The target is a protein from Actinomycetota, annotated as a putative selenium/sulfur carrier protein-like domain; the sequence may be one domain of it.

Target sequence: MLGEAGGPTLGVIVFHTTSAAIKADKVLRQTSFATKLVPTPRHLSSDCGLAIRFNWIDKDGVAATLAAQSVEISAIHPLAPKR

The site combines three surfaces. A helix offers Thr18, Ile22 and Asp25. Strands offer Lys36, Leu37, Val38, Pro39, Leu50 and Arg53. Loops add Thr40, Arg42, Cys48, Gly49 and Lys82. It is therefore a greasy patch with a largely basic rim.

The binder is a minibinder of 94 residues.

Starting design: MTEEEAKERIAELGKELALAYEGLSPLADVFDRSGKSIALLIEVIGSEEGSLNFLIDFFEDPIEDNPLSREKVERMAKRFIKEAFKILRELANQ

Folding the sequences together gives this model.
Amino acid sequence: MLGEAGGPTLGVIVFHTTSAAIKADKVLRQTSFATKLVPTPRHLSSDCGLAIRFNWIDKDGVAATLAAQSVEISAIHPLAPKR
Amino acid sequence: MTEEEAKERIAELGKELALAYEGLSPLADVFDRSGKSIALLIEVIGSEEGSLNFLIDFFEDPIEDNPLSREKVERMAKRFIKEAFKILRELANQ
């Protein structure tokens, strides 16, 4: 029952500028979080073409890390599981 | 040539190469959406080897579920990076 309606396993961070995305990537690569710089997903509105994918379980840690380093983000979105 | 013009040329180069390599046309959309950002990133990386490693991994986009031949991506990326760095050197020398 509830096992069929899984929550997101991945999230994506979108940015206002390419420079912010690059800084975020450098900051997060210094952590143990598994993150990857990806093209901004087609369904998300963004001012820049780079986004960062991360494991949803790490959302609070990733967000706190970027805030501590004063990296501005546009938004954090969950990515729905595929059917 | 301005920095913006160089990034536009690099983005157009990427789209043209993606369309020229059989099976890589889905990457033309990536260059349309991300090409100028890719140009800035490879400039920041500053080396052809580092840029190649990044791009091969970057074009493996598991979110889009669009599997591409890693060998073909590598071939196109090598050509793209060689030509893109020519444009970046032109910009730097003016």

Its helices 2 and 3 make the interface. On helix 2, Asp29 forms a salt bridge with the target's Arg42, Val30 covers Pro39, Arg33 reaches Thr40 and Arg42, Ser34 and Ser37 hydrogen-bond around Gly49 and Thr18, and Leu40 and Leu41 rest on Ile22. On helix 3, Phe54 and Phe58 fill the greasy patch, while the backbone of Asp57 hydrogen-bonds to Lys36.

Every structure and every binding outcome described here is computed, not measured in a laboratory.

## Candidate 1: R33G and D57S

Would you be able to tell me whether R33G with D57S damages the interface between this binder and the target?

Yes, binding is predicted to suffer, so the starting design remains the best design so far. Arg33, on helix 2, hydrogen-bonds to the backbone of the target's Thr40 and lies against Arg42. Gly33 has no side chain to do either and only grazes Arg42 and Gly49. On helix 3, Ser57 keeps the backbone hydrogen bond to Lys36. The visible loss is at position 33, though the pair doesn't prove that D57S is harmless.

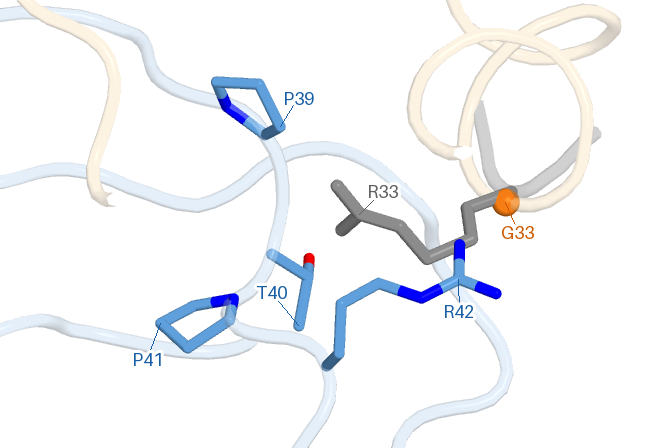
Close-up of R33G, with the old side chain in gray, the new one in orange and the target's Pro39, Thr40, Pro41 and Arg42 in blue. In every panel, a dashed line is a polar contact in that particular model; the text counts only contacts that most of the models share.

## Candidate 2: V30I and R33E

Is V30I with R33E an upgrade over the best design so far for binding?

No, it's a predicted downgrade, and neither edit is kept. Ile30 still covers the target's Pro39, as Val30 does. Glu33 loses the hydrogen bond to the backbone of Thr40 and makes only slight contact with Thr40, Arg42 and Gly49. The binder's Asp29 also loses its salt bridge with Arg42, while its Asp65 gains one with the target's Arg83. The lost polar contacts probably outweigh the new one, but the edits aren't separated.

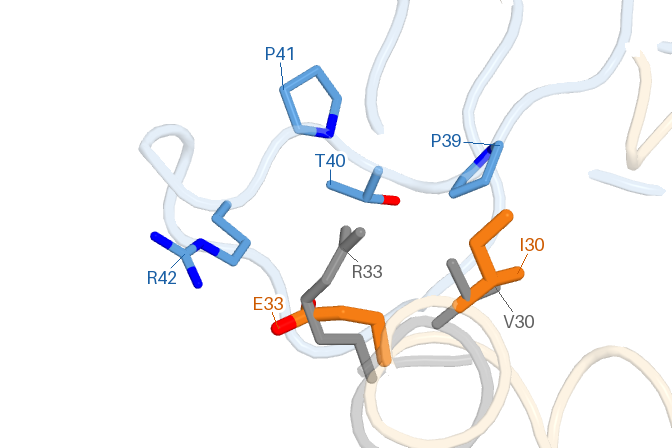
Close-up of R33E and V30I, with the target's Pro39, Thr40, Pro41 and Arg42.

## Candidate 3: L41K

True or false: L41K strengthens binding to the target.

False; binding is predicted to get much weaker, and Leu41 stays. In the best design so far, this helix 2 leucine rests on the target's Ile22, one greasy side chain against another. With Lys41, the model settles on no reliable arrangement, so there are no new contacts to read. A plausible reason is that a charged lysine is a poor substitute for leucine beside Ile22.

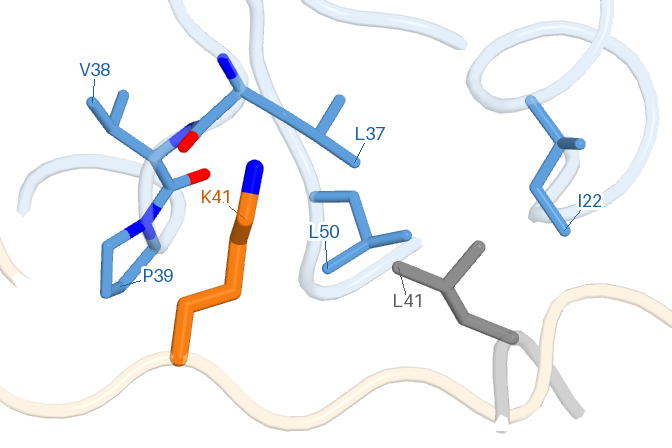
Close-up of L41K, the variant laid onto the earlier design's pose, with the target's Ile22, Leu37, Val38, Pro39 and Leu50.

## Candidate 4: S37I and D65E

Would swapping the best design so far for the S37I and D65E variant improve our hit against the target?

No, it's a large predicted setback, and both edits are dropped. Ser37 sits mid-interface on helix 2, hydrogen-bonding to the target's Thr18 and to the backbone of Gly49 while touching Leu50. Isoleucine can't make those side-chain hydrogen bonds, which may be the trouble. Asp65, on helix 3, has only a marginal contact with Lys82. The variant's pose is too uncertain to compare contacts, and the edits come together, so the blame can't be divided.

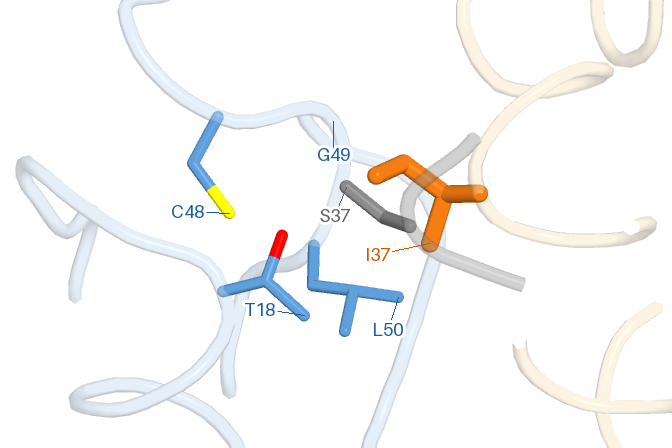
Close-up of S37I, with the target's Thr18, Cys48, Gly49 and Leu50.

## Candidate 5: D29G and D61L

True or false: relative to the best design so far, D29G with D61L would favor binding to the target.

False; it is predicted to disfavor binding strongly, and the design is left unchanged. Asp29, on helix 2, loses its salt bridge with the target's Arg42, and Gly29 puts no dependable contact in its place. On helix 3, Asp61 lightly touches Lys36, whereas Leu61 covers Pro39. That greasy gain doesn't rescue the pair. Losing acidic groups beside a basic rim is a likely cause, though the share of each edit is unknown.

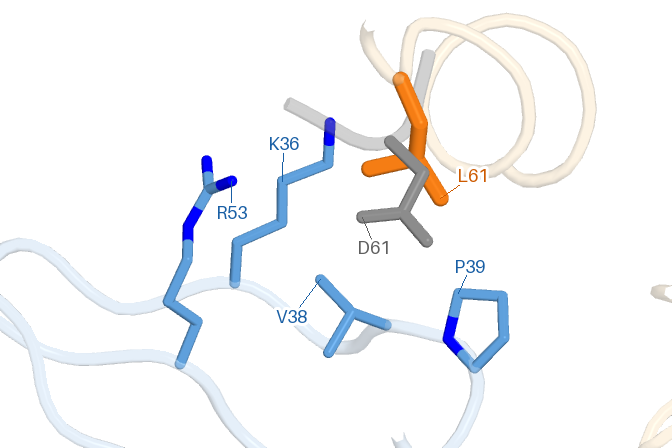
Close-up of D61L, with the target's Lys36, Val38, Pro39 and Arg53.

## Candidate 6: P62E

Does P62E make this binder a better binder?

Yes, the prediction says it does, and P62E is carried forward in the new best design so far. Pro62, on helix 3, has no steady contact with the target. Glu62 lies against the target's Pro39. The longer side chain probably allows that contact, and an acid is also a reasonable choice near a basic rim, although no salt bridge from Glu62 is seen.

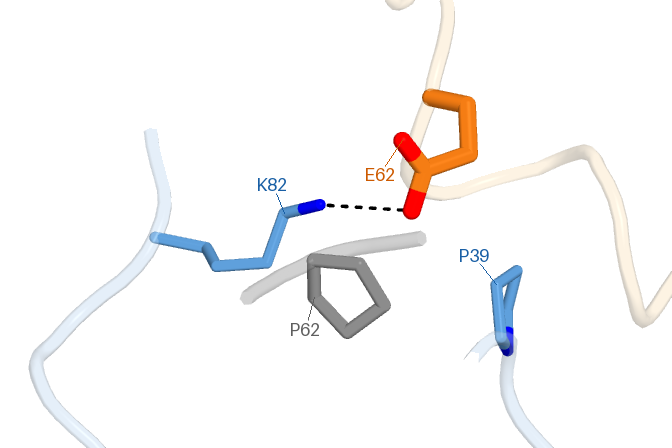
Close-up of P62E, the old binder laid onto the new pose, with the target's Pro39 and Lys82.

## Candidate 7: L41K, now alongside Glu62

Would you be able to tell me whether L41K damages the interface between this binder and the target?

Yes, binding is predicted to suffer badly, and Leu41 is retained. The setting now includes Glu62, but the exchange at position 41 is the same: a leucine resting on the target's Ile22 gives way to a charged lysine. Again the model offers no trustworthy pose. Glu62 evidently doesn't make Lys41 acceptable, and the mismatch between lysine and a greasy neighbor remains the simplest inference.

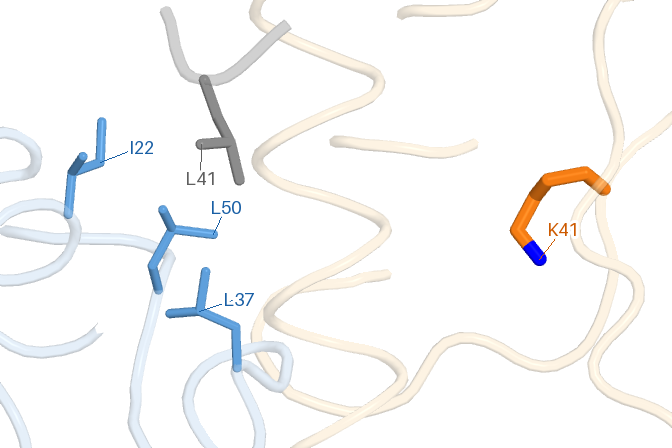
Close-up of L41K, the variant laid onto the earlier design's pose, with the target's Ile22, Leu37 and Leu50.

## Candidate 8: F58L and D61S

Is F58L with D61S an upgrade over the best design so far for binding?

No, it's a steep predicted downgrade, and both edits are set aside. Phe58, on helix 3, covers the target's Leu37, Val38, Pro39 and Leu50; Leu58 keeps all but Leu37. Asp61 holds salt bridges with Lys36 and Arg53, while Ser61 merely brushes Arg53 and Lys82. Less greasy coverage and a lost negative charge could both contribute, and this pair can't rank them.

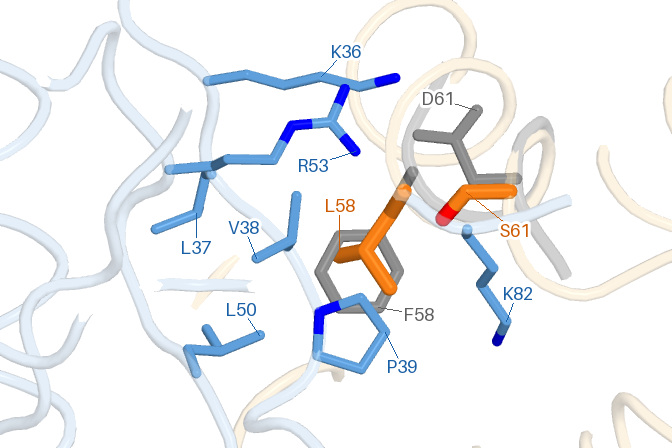
Close-up of F58L and D61S, with the target's Lys36, Leu37, Val38, Pro39, Leu50, Arg53 and Lys82.

## Candidate 9: R33T and F58W

True or false: R33T with F58W strengthens binding to the target.

False; binding is predicted to get far weaker, and neither edit is adopted. Arg33 hydrogen-bonds to the backbone of the target's Thr40 and lies along Arg42, despite the like charges. Phe58 fills the greasy patch. The shorter threonine may not reach as far, and tryptophan is bulkier than phenylalanine, but the variant has no dependable pose to show what happens. The pair leaves the cause open.

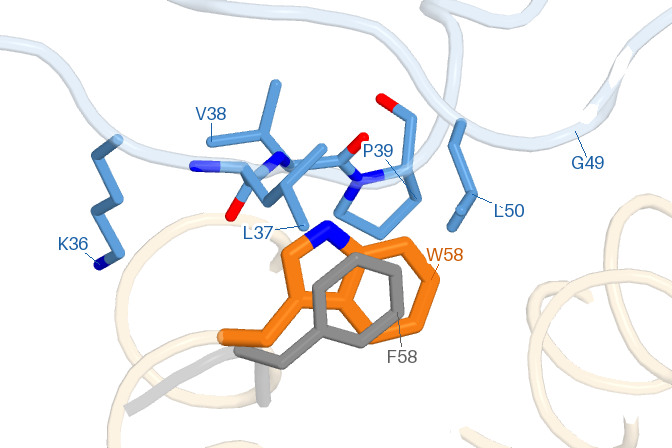
Close-up of F58W, the variant laid onto the earlier design's pose, with the target's Lys36, Leu37, Val38, Pro39, Gly49 and Leu50.

## Candidate 10: E43R

Would swapping the best design so far for the E43R variant improve our hit against the target?

No, it's predicted to be a lateral change, so Glu43 stays. Position 43 is on helix 2, but neither the glutamate nor the arginine makes a steady contact with the target. Even a full reversal of charge matters little here, presumably because the side chain is away from the interface.

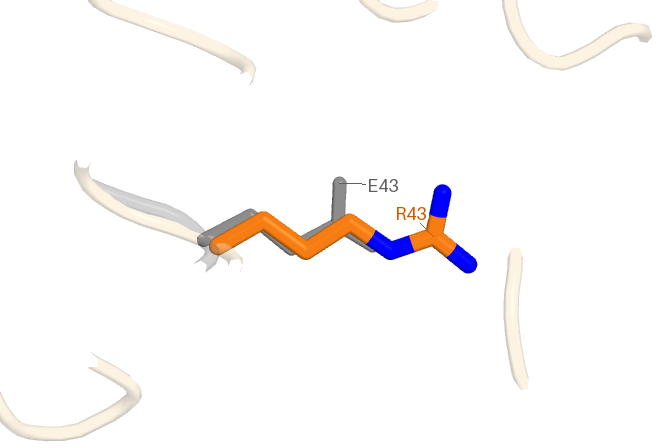
Close-up of E43R, with no target residue close enough to be drawn.

## Candidate 11: L41A

True or false: relative to the best design so far, L41A would favor binding to the target.

False; it is predicted to disfavor binding strongly, and Leu41 is kept. Alanine is greasy too, but it is small, and its contact with the target's Ile22 is only marginal. Elsewhere, the binder's Asp65 gains a salt bridge with Lys82, while Glu62 loses its contact with Pro39. Lost bulk against Ile22 is the likely main cost, and the new salt bridge doesn't repay it.

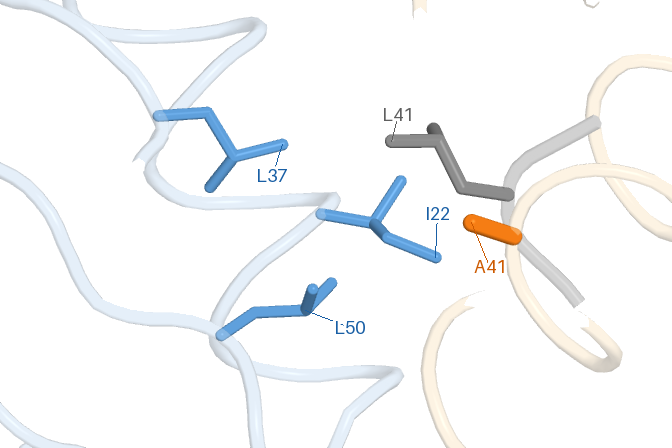
Close-up of L41A, with the target's Ile22, Leu37 and Leu50.

## Candidate 12: V44M

Does V44M make this binder a better binder?

No, a worse one by prediction, and Val44 remains. This helix 2 residue rests on the target's Ile22, and Met44 does the same. Both side chains are greasy, so the listed contacts don't explain the loss. Methionine's longer, more flexible chain may fit less well, but that is only a guess.

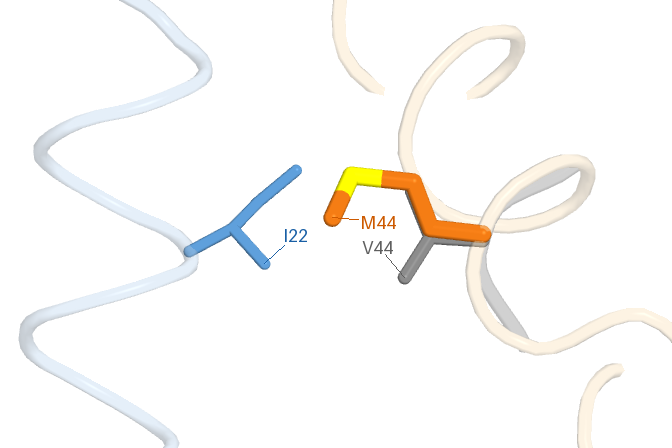
Close-up of V44M, with the target's Ile22.

## Candidate 13: F58E

Would you be able to tell me whether F58E damages the interface between this binder and the target?

Yes, binding is predicted to suffer severely, and Phe58 stays. The phenylalanine covers the target's Leu37, Val38, Pro39 and Leu50. Glutamate brings a negative charge to that greasy patch and removes the aromatic ring, a likely reason for the failure. No convincing pose emerges, so the fate of the individual contacts is unknown.

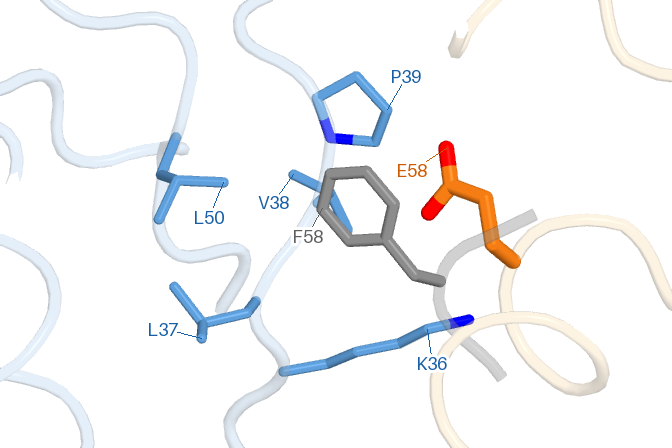
Close-up of F58E, with the variant laid onto the earlier design's pose and the target's Lys36, Leu37, Val38, Pro39 and Leu50.

## Candidate 14: N53V and E62P

Is N53V with E62P an upgrade over the best design so far for binding?

No, it's a predicted downgrade, and Asn53 and Glu62 are both retained. Position 53, on helix 3, has no steady contact with the target before or after. E62P restores the original proline and loses the contact with the target's Pro39. That agrees with the gain predicted when P62E is made alone, though N53V could still contribute to the loss.

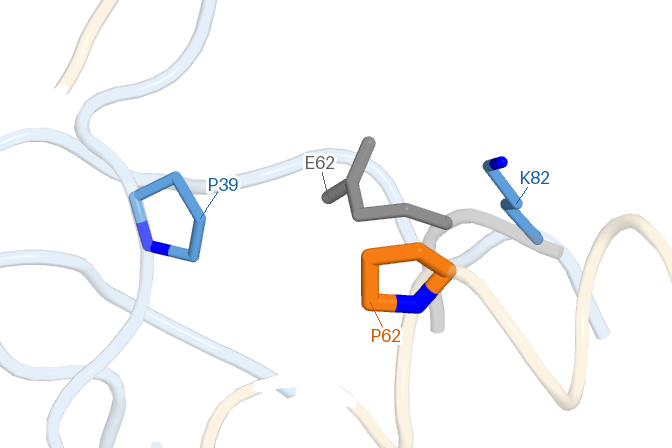
Close-up of E62P, with the target's Pro39 and Lys82.

## Candidate 15: F58W

True or false: F58W strengthens binding to the target.

False; binding is predicted to get much weaker, and Phe58 holds its place. Trp58 keeps contact with the target's Leu37, Val38, Pro39 and Leu50, and its side chain adds a hydrogen bond to the backbone of Leu37. The binder's Leu41 also gains contact with Leu37. But Asp57 loses its backbone hydrogen bond to Lys36, Asp61 its salt bridge with Arg53, and Glu62 its contact with Pro39. The larger ring probably fits only at its neighbors' expense. Made alone, this edit shows that tryptophan is itself costly here.

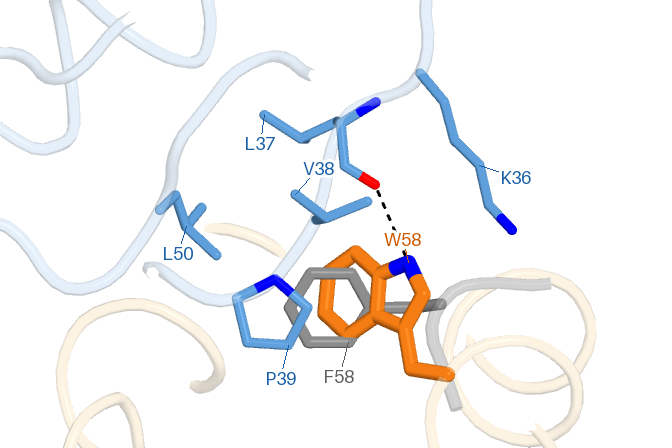
Close-up of F58W, with the target's Lys36, Leu37, Val38, Pro39 and Leu50.

## Candidate 16: E16K and L40E

Would swapping the best design so far for the E16K and L40E variant improve our hit against the target?

No, it's predicted to be a sideways move, and neither edit is carried forward. Position 16, on helix 1, has no steady contact with the target in either form. On helix 2, Leu40 touches the target's Thr18 and Ile22; Glu40 keeps Thr18 but gives up Ile22. Thr18 is polar, which may help it tolerate a glutamate neighbor. Still, the pair shows only the combined effect.

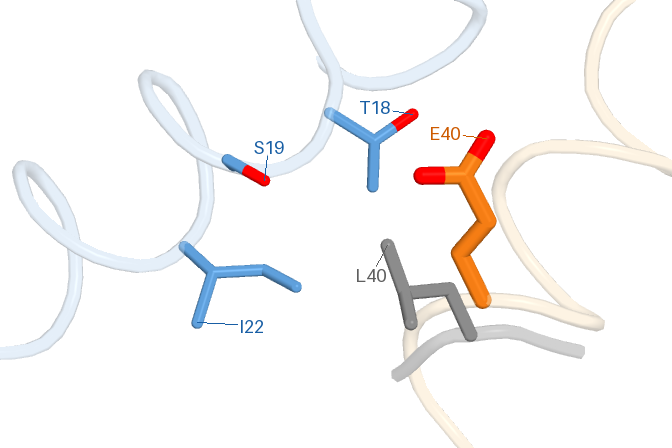
Close-up of L40E, with the target's Thr18, Ser19 and Ile22.

## Candidate 17: L40E and L41K

True or false: relative to the best design so far, L40E with L41K would favor binding to the target.

True, by prediction, and both edits are carried forward in the new best design so far. Glu40 hydrogen-bonds to the target's Thr18. Lys41 still lies against Ile22 and adds a salt bridge with Asp25, a sensible pairing of opposite charges. Asp61 exchanges its salt bridge with Lys36 for one with Lys82, and Glu62 loses its contact with Pro39. L41K alone is predicted to be far worse, so its benefit depends on its partner. Why Glu40 makes the difference isn't clear from the contacts.

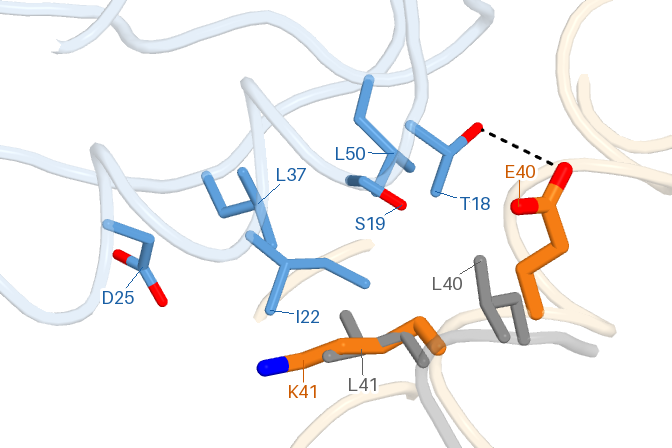
Close-up of L41K and L40E, with the target's Thr18, Ser19, Ile22, Asp25, Leu37 and Leu50.

## The overall best

The overall best is the starting design with P62E, L40E and L41K. It is predicted to bind far better than the start, with a confidently modelled interface.

Final design: MTEEEAKERIAELGKELALAYEGLSPLADVFDRSGKSIAEKIEVIGSEEGSLNFLIDFFEDEIEDNPLSREKVERMAKRFIKEAFKILRELANQ

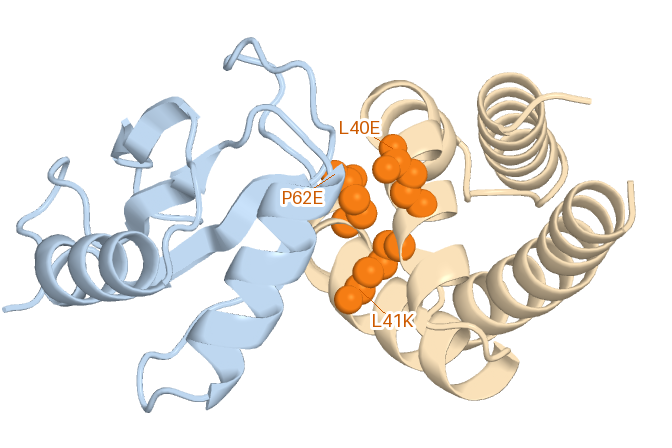
The whole final complex, with the target in pale blue, the binder in pale orange and the side chains that differ from the start as orange spheres.

## What this target wants from a binder

The predictions favor phenylalanine at position 58, against the target's Leu37, Val38, Pro39 and Leu50. Tryptophan and glutamate are each far worse there, and leucine fares badly when paired with D61S. Covering the patch isn't enough if neighboring contacts are lost.

Beside Ile22, position 41 needs either the bulk of leucine or, together with Glu40, a lysine that can pair with Asp25. Alanine is too small, and lysine beside Leu40 fails twice. Valine is preferred to methionine at position 44.

Around the basic rim, the predictions favor keeping Asp29 near Arg42 and Asp61 near Arg53 and Lys82. Arg33 and Ser37 also look worth keeping for their hydrogen bonds to the target's backbone at Thr40 and Gly49. The evidence for all four comes from paired edits, so it is suggestive rather than settled. Glutamate at position 62 is favored over proline, but its contact with Pro39 isn't essential, since the final design lacks it.

Position 43 tolerates a charge reversal, away from the contacts. What to avoid is a lone charge set against the greasy surface, a side chain too small to cover it, or a bulkier ring that costs the polar contacts around it.